Scientist: Which surface of the target does this antibody Fv cover?

Colleague: It covers a helical stretch, with neighboring strands and loops, on a NIPSNAP domain-containing protein from a Euryarchaeota archaeon. The structures are models, and the binding effects are estimates that no experiment has tested.

Scientist: The target sequence is: MDKDRKERRVTLTDAFRMRRSGVNMLYMTSFNVKEGRVREFQTWIKNNEDVMQKSAPRGWTYRGTYGYVLGFGRYGGAQLWECNKYGDFDAWREHSDPGWTRIAEEFDGFLSEQPGESVLLREMGDVKVIEAKKPKK

The starting binder is: VH: EVQLVESGAEVKKPGSSVKVSCKASGGTFSTSYISWVRQAPGQGLEWMGRILPKSDTTRYAQKFQGRVTITADESTSTAYMELSSLRSEDTAVYYCARMERQGNFFYLDYWGQGTTVTVSS VL: QSALTQPASVSGSLGQSVTISCTGTSSDLFILGGASWYQQHPGKAPNLMIYDSNRASGVSNRFSGSKSGNTASLTISGLQAEDEADYYCSSNDWFPMLVFGGGTKLTVL

Here is the predicted structure of the unmutated complex.
């Protein structure tokens, strides 16, 4: 018996990896909250995170809503979602659930009118190592 | 059924503002997004912004950020678009349209007749 | 350049089929949102024809929409003279904000 398997508690890193399958992608939306509404928004997030998870489109996992701490720039917050394949976006687009719709519209009510940004990230551990990185300056 | 009726044509001087109204009937106003779209002569359609009247939540295309204000009055089922600091290139037809959803997919299912705004010195 | 690219014009003969393409310059537009298609005759407001693969109420089954990868397509079969118009595609992002393609003039020969 390998002694490394005696520990029943998993680390955060181990739990994160155990919950992933195949190709892992993170969908990150970045935004600003309306001036003076950050505390109200934080309370709203706490009160509604369970609905976000329970009402989410098939194939999607809510990973949290975060505030930027370092690297102040264009955005104050971000929301992270996980999916496994591009086809999961069909489920996202077609998802029709009253709880989901309510959450989406209320969330929008907290955001500043300035444009946000969305990016799709792929875990680099699952892709070919980029060795063509040129040493410049 | 659903109708959007816009205010009449406007002639404006450079540097002034215009406010176009859009009265909705035959549907729910407060729970549907309303978008504003413009079209300069001989040009394509250009999305300007939208509002959800119930929560008074707005978002604007970056090109119009700082010059456009979209508002709604639930008691009269009327949306408004105000464009400030007008220039000759703002001469266009301005449309309101109901922005409907199917899941997280959004589209413009009913359109106003358009309001011609002419900006000339 | 628009985030959605359409050909400036297409043409087809009466009774034939034509396809109008709409390609996202960013790969995320048709991943995040669907494609919608609008017909506009001269001097008129646009009309919704297609939203994703669905026809708007009252739209002929000669009109169909499809998507493959980052390209949406509007296909018009059995071309008729009244199909001569400008056609615009549109999509939305997460927030939602909409964007239009540059438009395609369809000429019926």
């Amino acid at each position: 018996m390998d002694k490394d398997r005696k520990e029943r508690r998993v680390t955060l890193t181990d739990a994160f990896r155990m919950r992933r399958s195949g190709v892992n992608m993170l969908y990150m939306t970045s935004f600003n909250v309306k001036e003076g509404r950050v505390r109200e928004f934080q309370t709203w997030i706490k009160n509604n995170e369970d609905v976000m998870q329970k009402s989410a489109p098939r194939g999607w996992t809510y990973r949290g809503t975060y505030g930027y701490v370092l690297g102040f720039g264009r955005y104050g917050g971000a929301q992270l979602w996980e999916c496994n394949k591009y086809g999961d976006f069909d489920a996202w687009r077609e998802h029709s659930d009253p709880g989901w719709t309510r959450i989406a519209e209320e969330f929008d009510g907290f955001l500043s009118e300035q444009p946000g940004e969305s990016v799709l990230l792929r875990e680099m551990g699952d892709v070919k190592v980029i060795e063509a990185k040129k040493p410049k300056k | 059924e659903v109708q959007l009726v816009e205010s009449g044509a406007e002639v404006k001087k450079p540097g002034s503002s215009v406010k176009v109204s859009c009265k909705a009937s035959g549907g729910t106003f407060s729970t549907s997004y309303i978008s504003w779209v413009r079209q300069a002569p001989g040009q394509g359609l250009e999305w300007m912004g939208r509002i959800l009247p119930k929560s008074d939540t707005t978002r604007y295309a970056q090109k119009f950020q700082g010059r456009v204000t979209i508002t709604a009055d639930e008691s009269t089922s009327t949306a408004y678009m105000e464009l400030s600091s007008l220039r000759s290139e703002d001469t266009a037809v301005y449309y309101c349209a109901r922005m409907e959803r199917q899941g997280n997919f959004f589209y413009l299912d009913y359109w106003g007749q358009g309001t011609t705004v002419t900006v000339s010195s | 350049q628009s985030a959605l690219t359409q050909p400036a014009s297409v043409s087809g003969s009466l009774g034939q089929s034509v396809t109008i393409s709409c390609t996202g310059t960013s790969s995320d537009l048709f991943i995040l949102g669907g494609a919608s298609w609008y017909q506009q005759h001269p001097g008129k407001a646009p009309n919704l024809m297609i939203y994703d693969s669905n026809r708007a109420s009252g739209v002929s089954n000669r009109f169909s929409g499809s998507k493959s990868g980052n390209t949406a397509s509007l296909t018009i079969s059995g071309l008729q003279a009244e199909d001569e118009a400008d056609y615009y595609c549109s999509s939305n992002d997460w927030f939602p904000m909409l964007v239009f393609g540059g438009g395609t003039k369809l000429t019926v020969l």

How are residues named?

Colleague: H: and L: mark the binder's heavy and light chains, and target residues have no prefix. Numbering is sequential along each chain. Each mutant is built on, and compared with, the best design so far, called the template.

Scientist: L:Gly33 only grazes Arg93. What does aspartate in its place do?

Colleague: Predicted affinity is about unchanged, so the template stays. The aspartate sits near the similarly charged Asp90, and L:Leu32 loses contact with Tyr27, apparently at little cost.

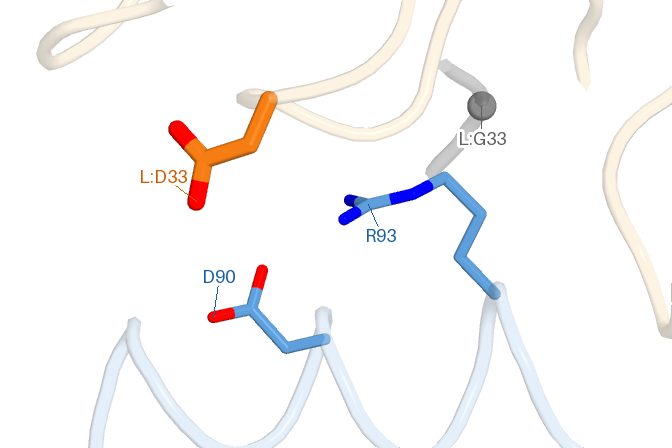
Aspartate in place of L:Gly33 near Asp90 and Arg93, with the old residue overlaid in gray, the new in orange and the target in blue. Here and below, any dashes link polar atoms that lie close in one sampled model; the text counts only contacts that most of the models share.

Scientist: L:Asp52 forms a salt bridge with Arg93 and lies near Glu94. What about glutamate in its place?

Colleague: The predicted effect is positive, and this becomes the template. The bridge remains, while the close approach to Glu94 disappears. The longer side chain probably reaches the arginine with less repulsion.

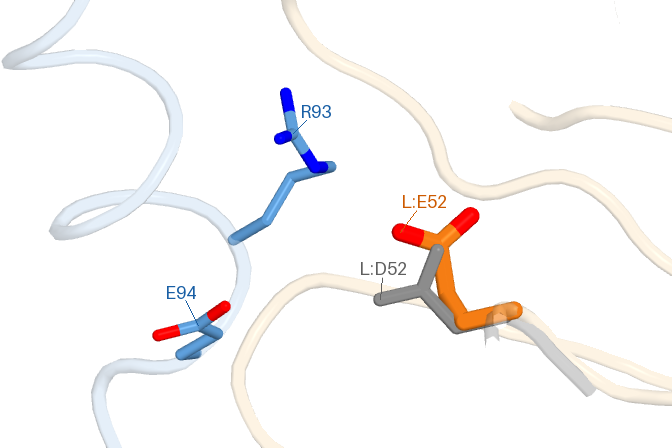
Glutamate in place of L:Asp52, with Arg93 and Glu94.

Scientist: And phenylalanine in place of L:Ile31, which rests against Tyr86 and Phe89 and hydrogen-bonds through its backbone to Arg93?

Colleague: It outperforms the template in silico and is carried forward. The backbone bond survives, but this position loses both aromatic contacts, and some packing elsewhere goes too. L:Lys67 gains a salt bridge with Asp90, so the benefit may be indirect.

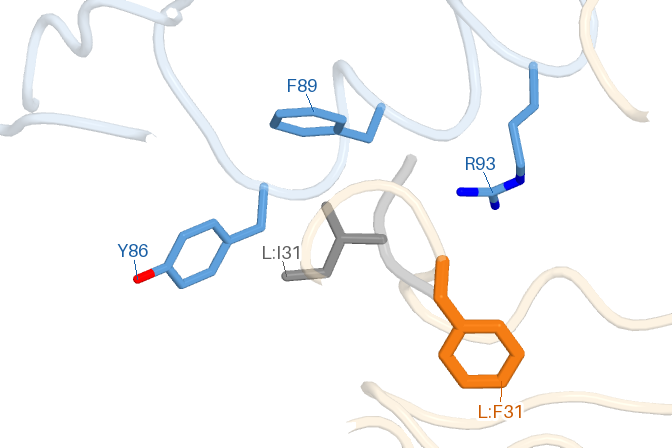
Phenylalanine in place of L:Ile31, with Tyr86, Phe89 and Arg93.

Scientist: H:Gly103, in CDR-H3, skims the stretch from Arg93 to Ser96. How does lysine fare in its place?

Colleague: Predicted affinity falls sharply, so glycine stays. Lysine contacts Ser96 and forms a salt bridge with Glu94, but H:Leu52 leaves Glu105 and H:Thr58 loses its hydrogen bond to Glu113. Accommodating a long side chain may displace the heavy chain.

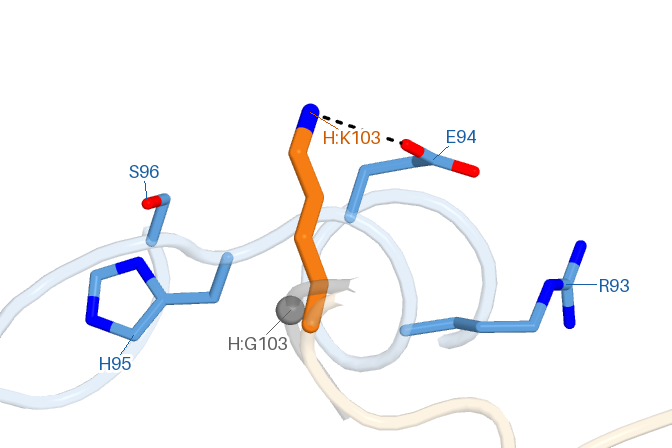
Lysine in place of H:Gly103, with Arg93, Glu94, His95 and Ser96.

Scientist: What about alanine in place of L:Gly34, which hardly reaches Arg93?

Colleague: That mutation is favored by the calculation and joins the template. Alanine presses against Arg93, and H:Tyr60 gains a hydrogen bond to Glu113. The methyl group plausibly fills a small gap beside the arginine.

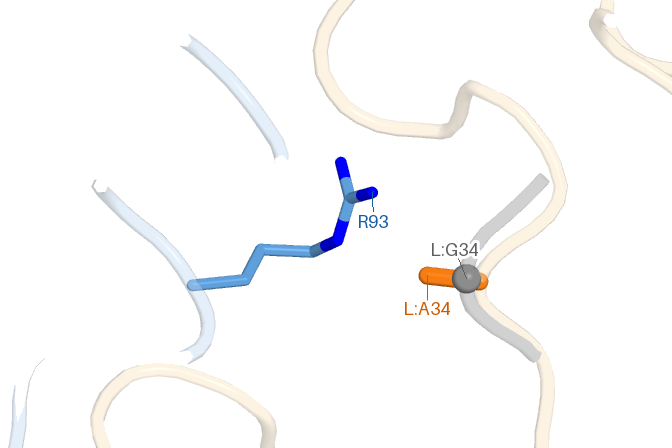
Alanine in place of L:Gly34, with Arg93.

Scientist: H:Asn104 lies against Trp92 and Arg93 and hydrogen-bonds to the backbone of each. What happens with leucine in its place?

Colleague: The predicted effect is strongly negative, and asparagine remains. Leucine touches Trp92 and Trp100 and keeps the backbone-to-backbone bond with Arg93, but the bond to Trp92 is gone. Hydrophobic contact seems a poor substitute for the amide's hydrogen bond.

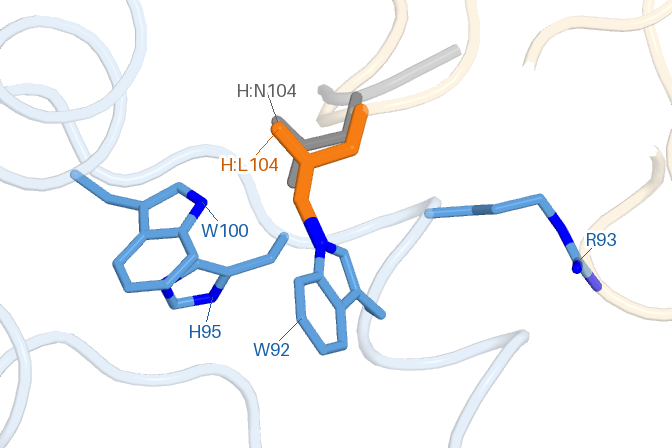
Leucine in place of H:Asn104, with Trp92, Arg93, His95 and Trp100.

Scientist: And methionine in place of L:Ala34, now resting on Arg93?

Colleague: It underperforms in silico, so alanine is kept. Methionine still meets Arg93, but L:Glu52 now lies near Glu94, and H:Tyr60 loses a hydrogen bond to Glu113. The space probably suits a methyl group, with more bulk disturbing its neighbors.

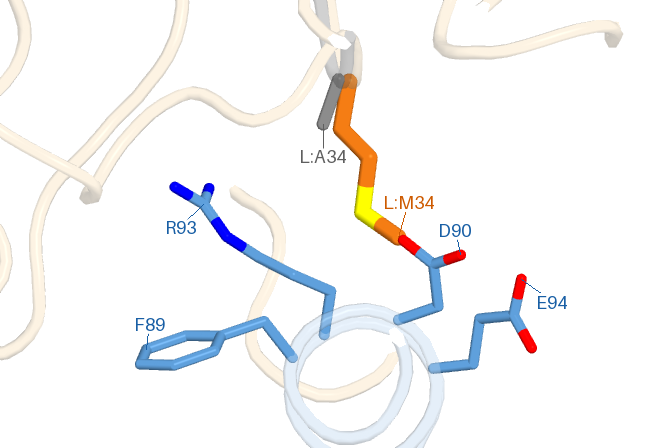
Methionine in place of L:Ala34, with Phe89, Asp90, Arg93 and Glu94.

Scientist: L:Phe95, in CDR-L3, covers Leu111, Gly116 and Glu117. What does proline in its place do?

Colleague: It is predicted to be harmful and is dropped. Proline touches Asp108 and Leu111, giving up Gly116 and Glu117, while L:Trp94 loses Tyr27. Its short ring likely cannot span the same surface and may reshape the loop.

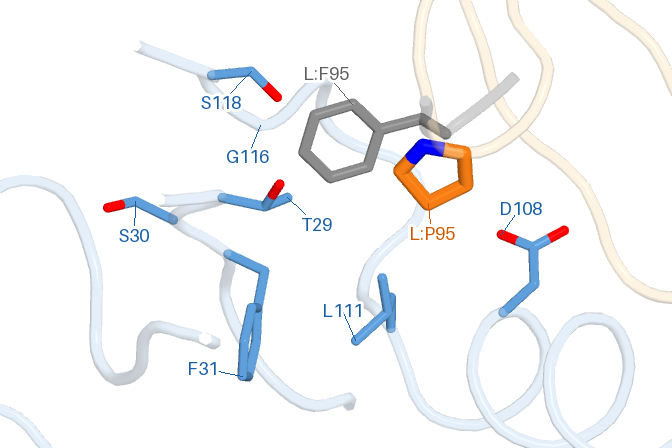
Proline in place of L:Phe95, with target residues including Asp108, Leu111 and Gly116.

Scientist: On the current template, H:Gly103 still just brushes Arg93 through Ser96. How does lysine in its place do here?

Colleague: It is disfavored by the calculation, though less severely than before, and glycine stays. Lysine meets Glu94 and Ser96 without a salt bridge, and H:Asn104 gains a hydrogen bond to the His95 backbone. These contacts don't explain the result; perhaps the loop needs glycine's size or flexibility.

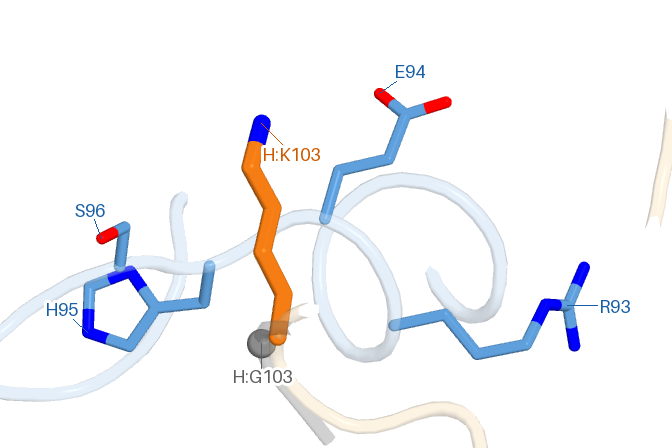
Lysine in place of H:Gly103, beside the stretch from Arg93 to Ser96.

Scientist: L:Trp94 contacts Tyr27, Thr29, Trp92 and Phe107. What about valine in its place?

Colleague: Predicted affinity rises, making this the template. Valine retains only the Trp92 contact, while neighboring L:Phe95 picks up Thr29. The smaller residue may let the loop settle more comfortably, although the contacts alone give no clear explanation.

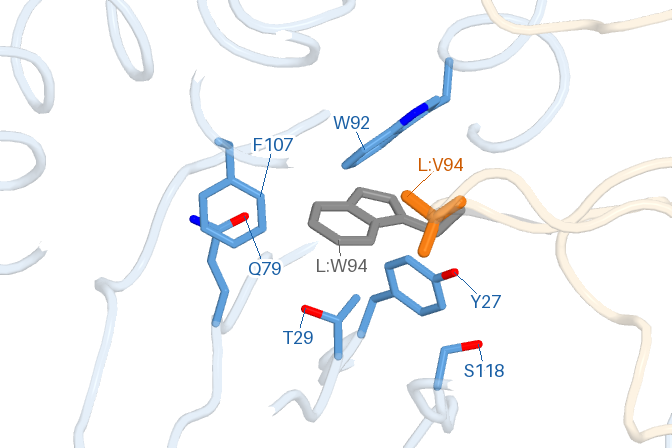
Valine in place of L:Trp94, with target residues including Tyr27, Thr29, Trp92 and Phe107.

Scientist: And asparagine in place of H:Arg50, which has a salt bridge with Asp108?

Colleague: That is predicted to be very harmful, so arginine stays. Asparagine makes no lasting target contact. H:Tyr33 and L:Pro96 engage Asp108 instead, but H:Leu52 loses Glu105 and H:Arg59 loses its bond to Gln114. Neutral partners apparently cannot replace the charge pair.

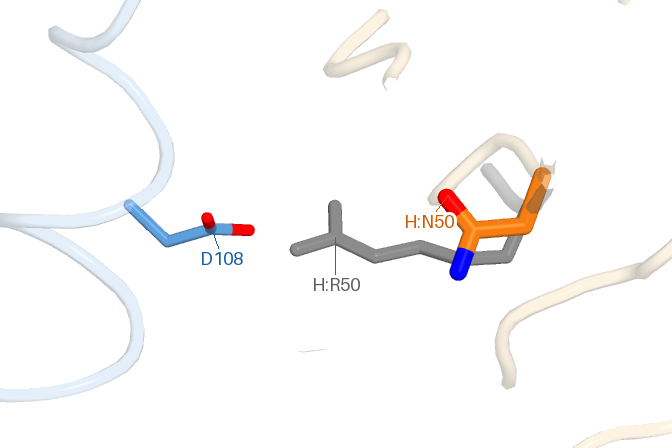
Asparagine in place of H:Arg50, with Asp108.

Scientist: H:Arg59 also pairs with Asp108, besides touching Leu111 and hydrogen-bonding to the Gln114 backbone. What does asparagine in its place do?

Colleague: It underperforms by a wide margin in silico and is discarded. The binder cannot be placed reliably, so its new contacts are unknown. Asparagine presumably lacks the reach and charge to link the target's helix and loop.

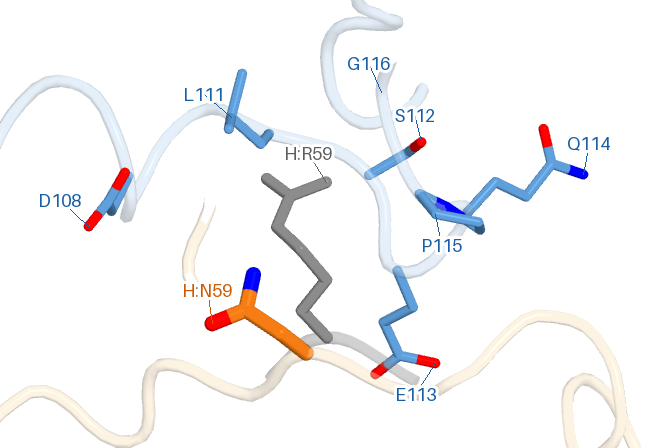
Asparagine in place of H:Arg59, with Asp108 and Leu111 through Gly116.

Scientist: With L:Val94 present, what about leucine in place of H:Asn104, which still touches and hydrogen-bonds to Trp92 and Arg93?

Colleague: Predicted affinity again falls steeply, leaving the template unchanged. Leucine once more contacts Trp92 and Trp100 but forfeits the bond to the Trp92 backbone. The repetition suggests that this polar contact matters in either background.

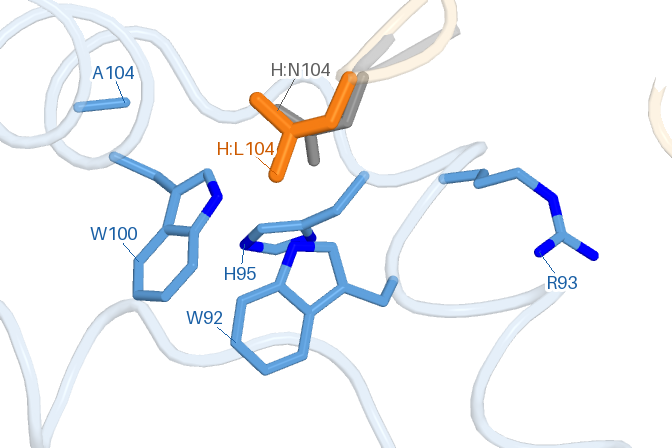
Leucine in place of H:Asn104, with Trp92, Arg93, His95, Trp100 and Ala104.

Scientist: And asparagine in place of H:Thr58, which hydrogen-bonds to Glu113?

Colleague: It is predicted to be harmless, with no clear gain, so threonine stays. Asparagine only skims Ser112 and Glu113, and L:Phe30 loses its backbone bond to Arg93. The threonine's hydrogen bond seems to contribute little.

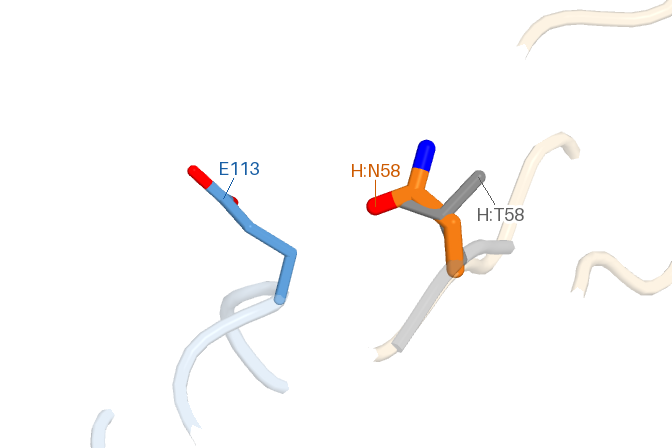
Asparagine in place of H:Thr58, with Glu113.

Scientist: Which design comes out best overall?

Colleague: The one with glutamate in place of L:Asp52, phenylalanine in place of L:Ile31, alanine in place of L:Gly34 and valine in place of L:Trp94. It far outperforms the start in silico, with a confidently modeled interface.

Its sequence is: VH: EVQLVESGAEVKKPGSSVKVSCKASGGTFSTSYISWVRQAPGQGLEWMGRILPKSDTTRYAQKFQGRVTITADESTSTAYMELSSLRSEDTAVYYCARMERQGNFFYLDYWGQGTTVTVSS VL: QSALTQPASVSGSLGQSVTISCTGTSSDLFFLGAASWYQQHPGKAPNLMIYESNRASGVSNRFSGSKSGNTASLTISGLQAEDEADYYCSSNDVFPMLVFGGGTKLTVL

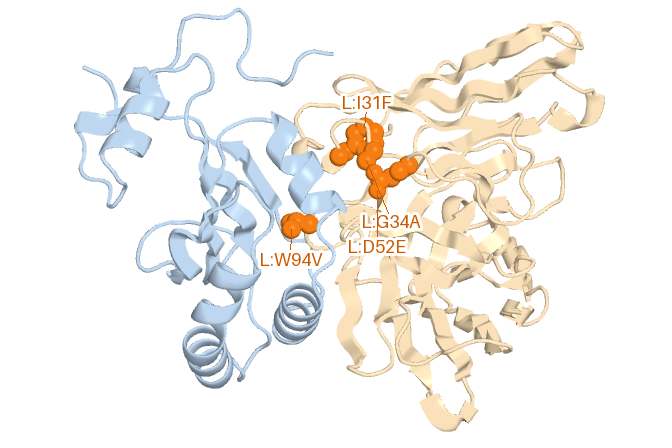
The final complex, with the target pale blue, the binder pale orange and the mutated side chains as orange spheres.

Scientist: So what does this target want from a binder?

Colleague: The predictions favor two anchoring regions. At Asp108, they favor long, positive side chains, H:Arg50 and H:Arg59. Around Trp92 and Arg93, they favor the hydrogen-bonding amide of H:Asn104 next to the tiny H:Gly103.

In the light chain, they favor a careful fit: a methyl group at L:Ala34, the longer acid at L:Glu52, a compact hydrophobe at L:Val94, and aromatic rings at L:Phe31 and L:Phe95. They argue against making either arginine short and neutral, trading H:Asn104 for leucine, putting lysine at H:Gly103, crowding L:Ala34's site with methionine, or putting proline at L:Phe95.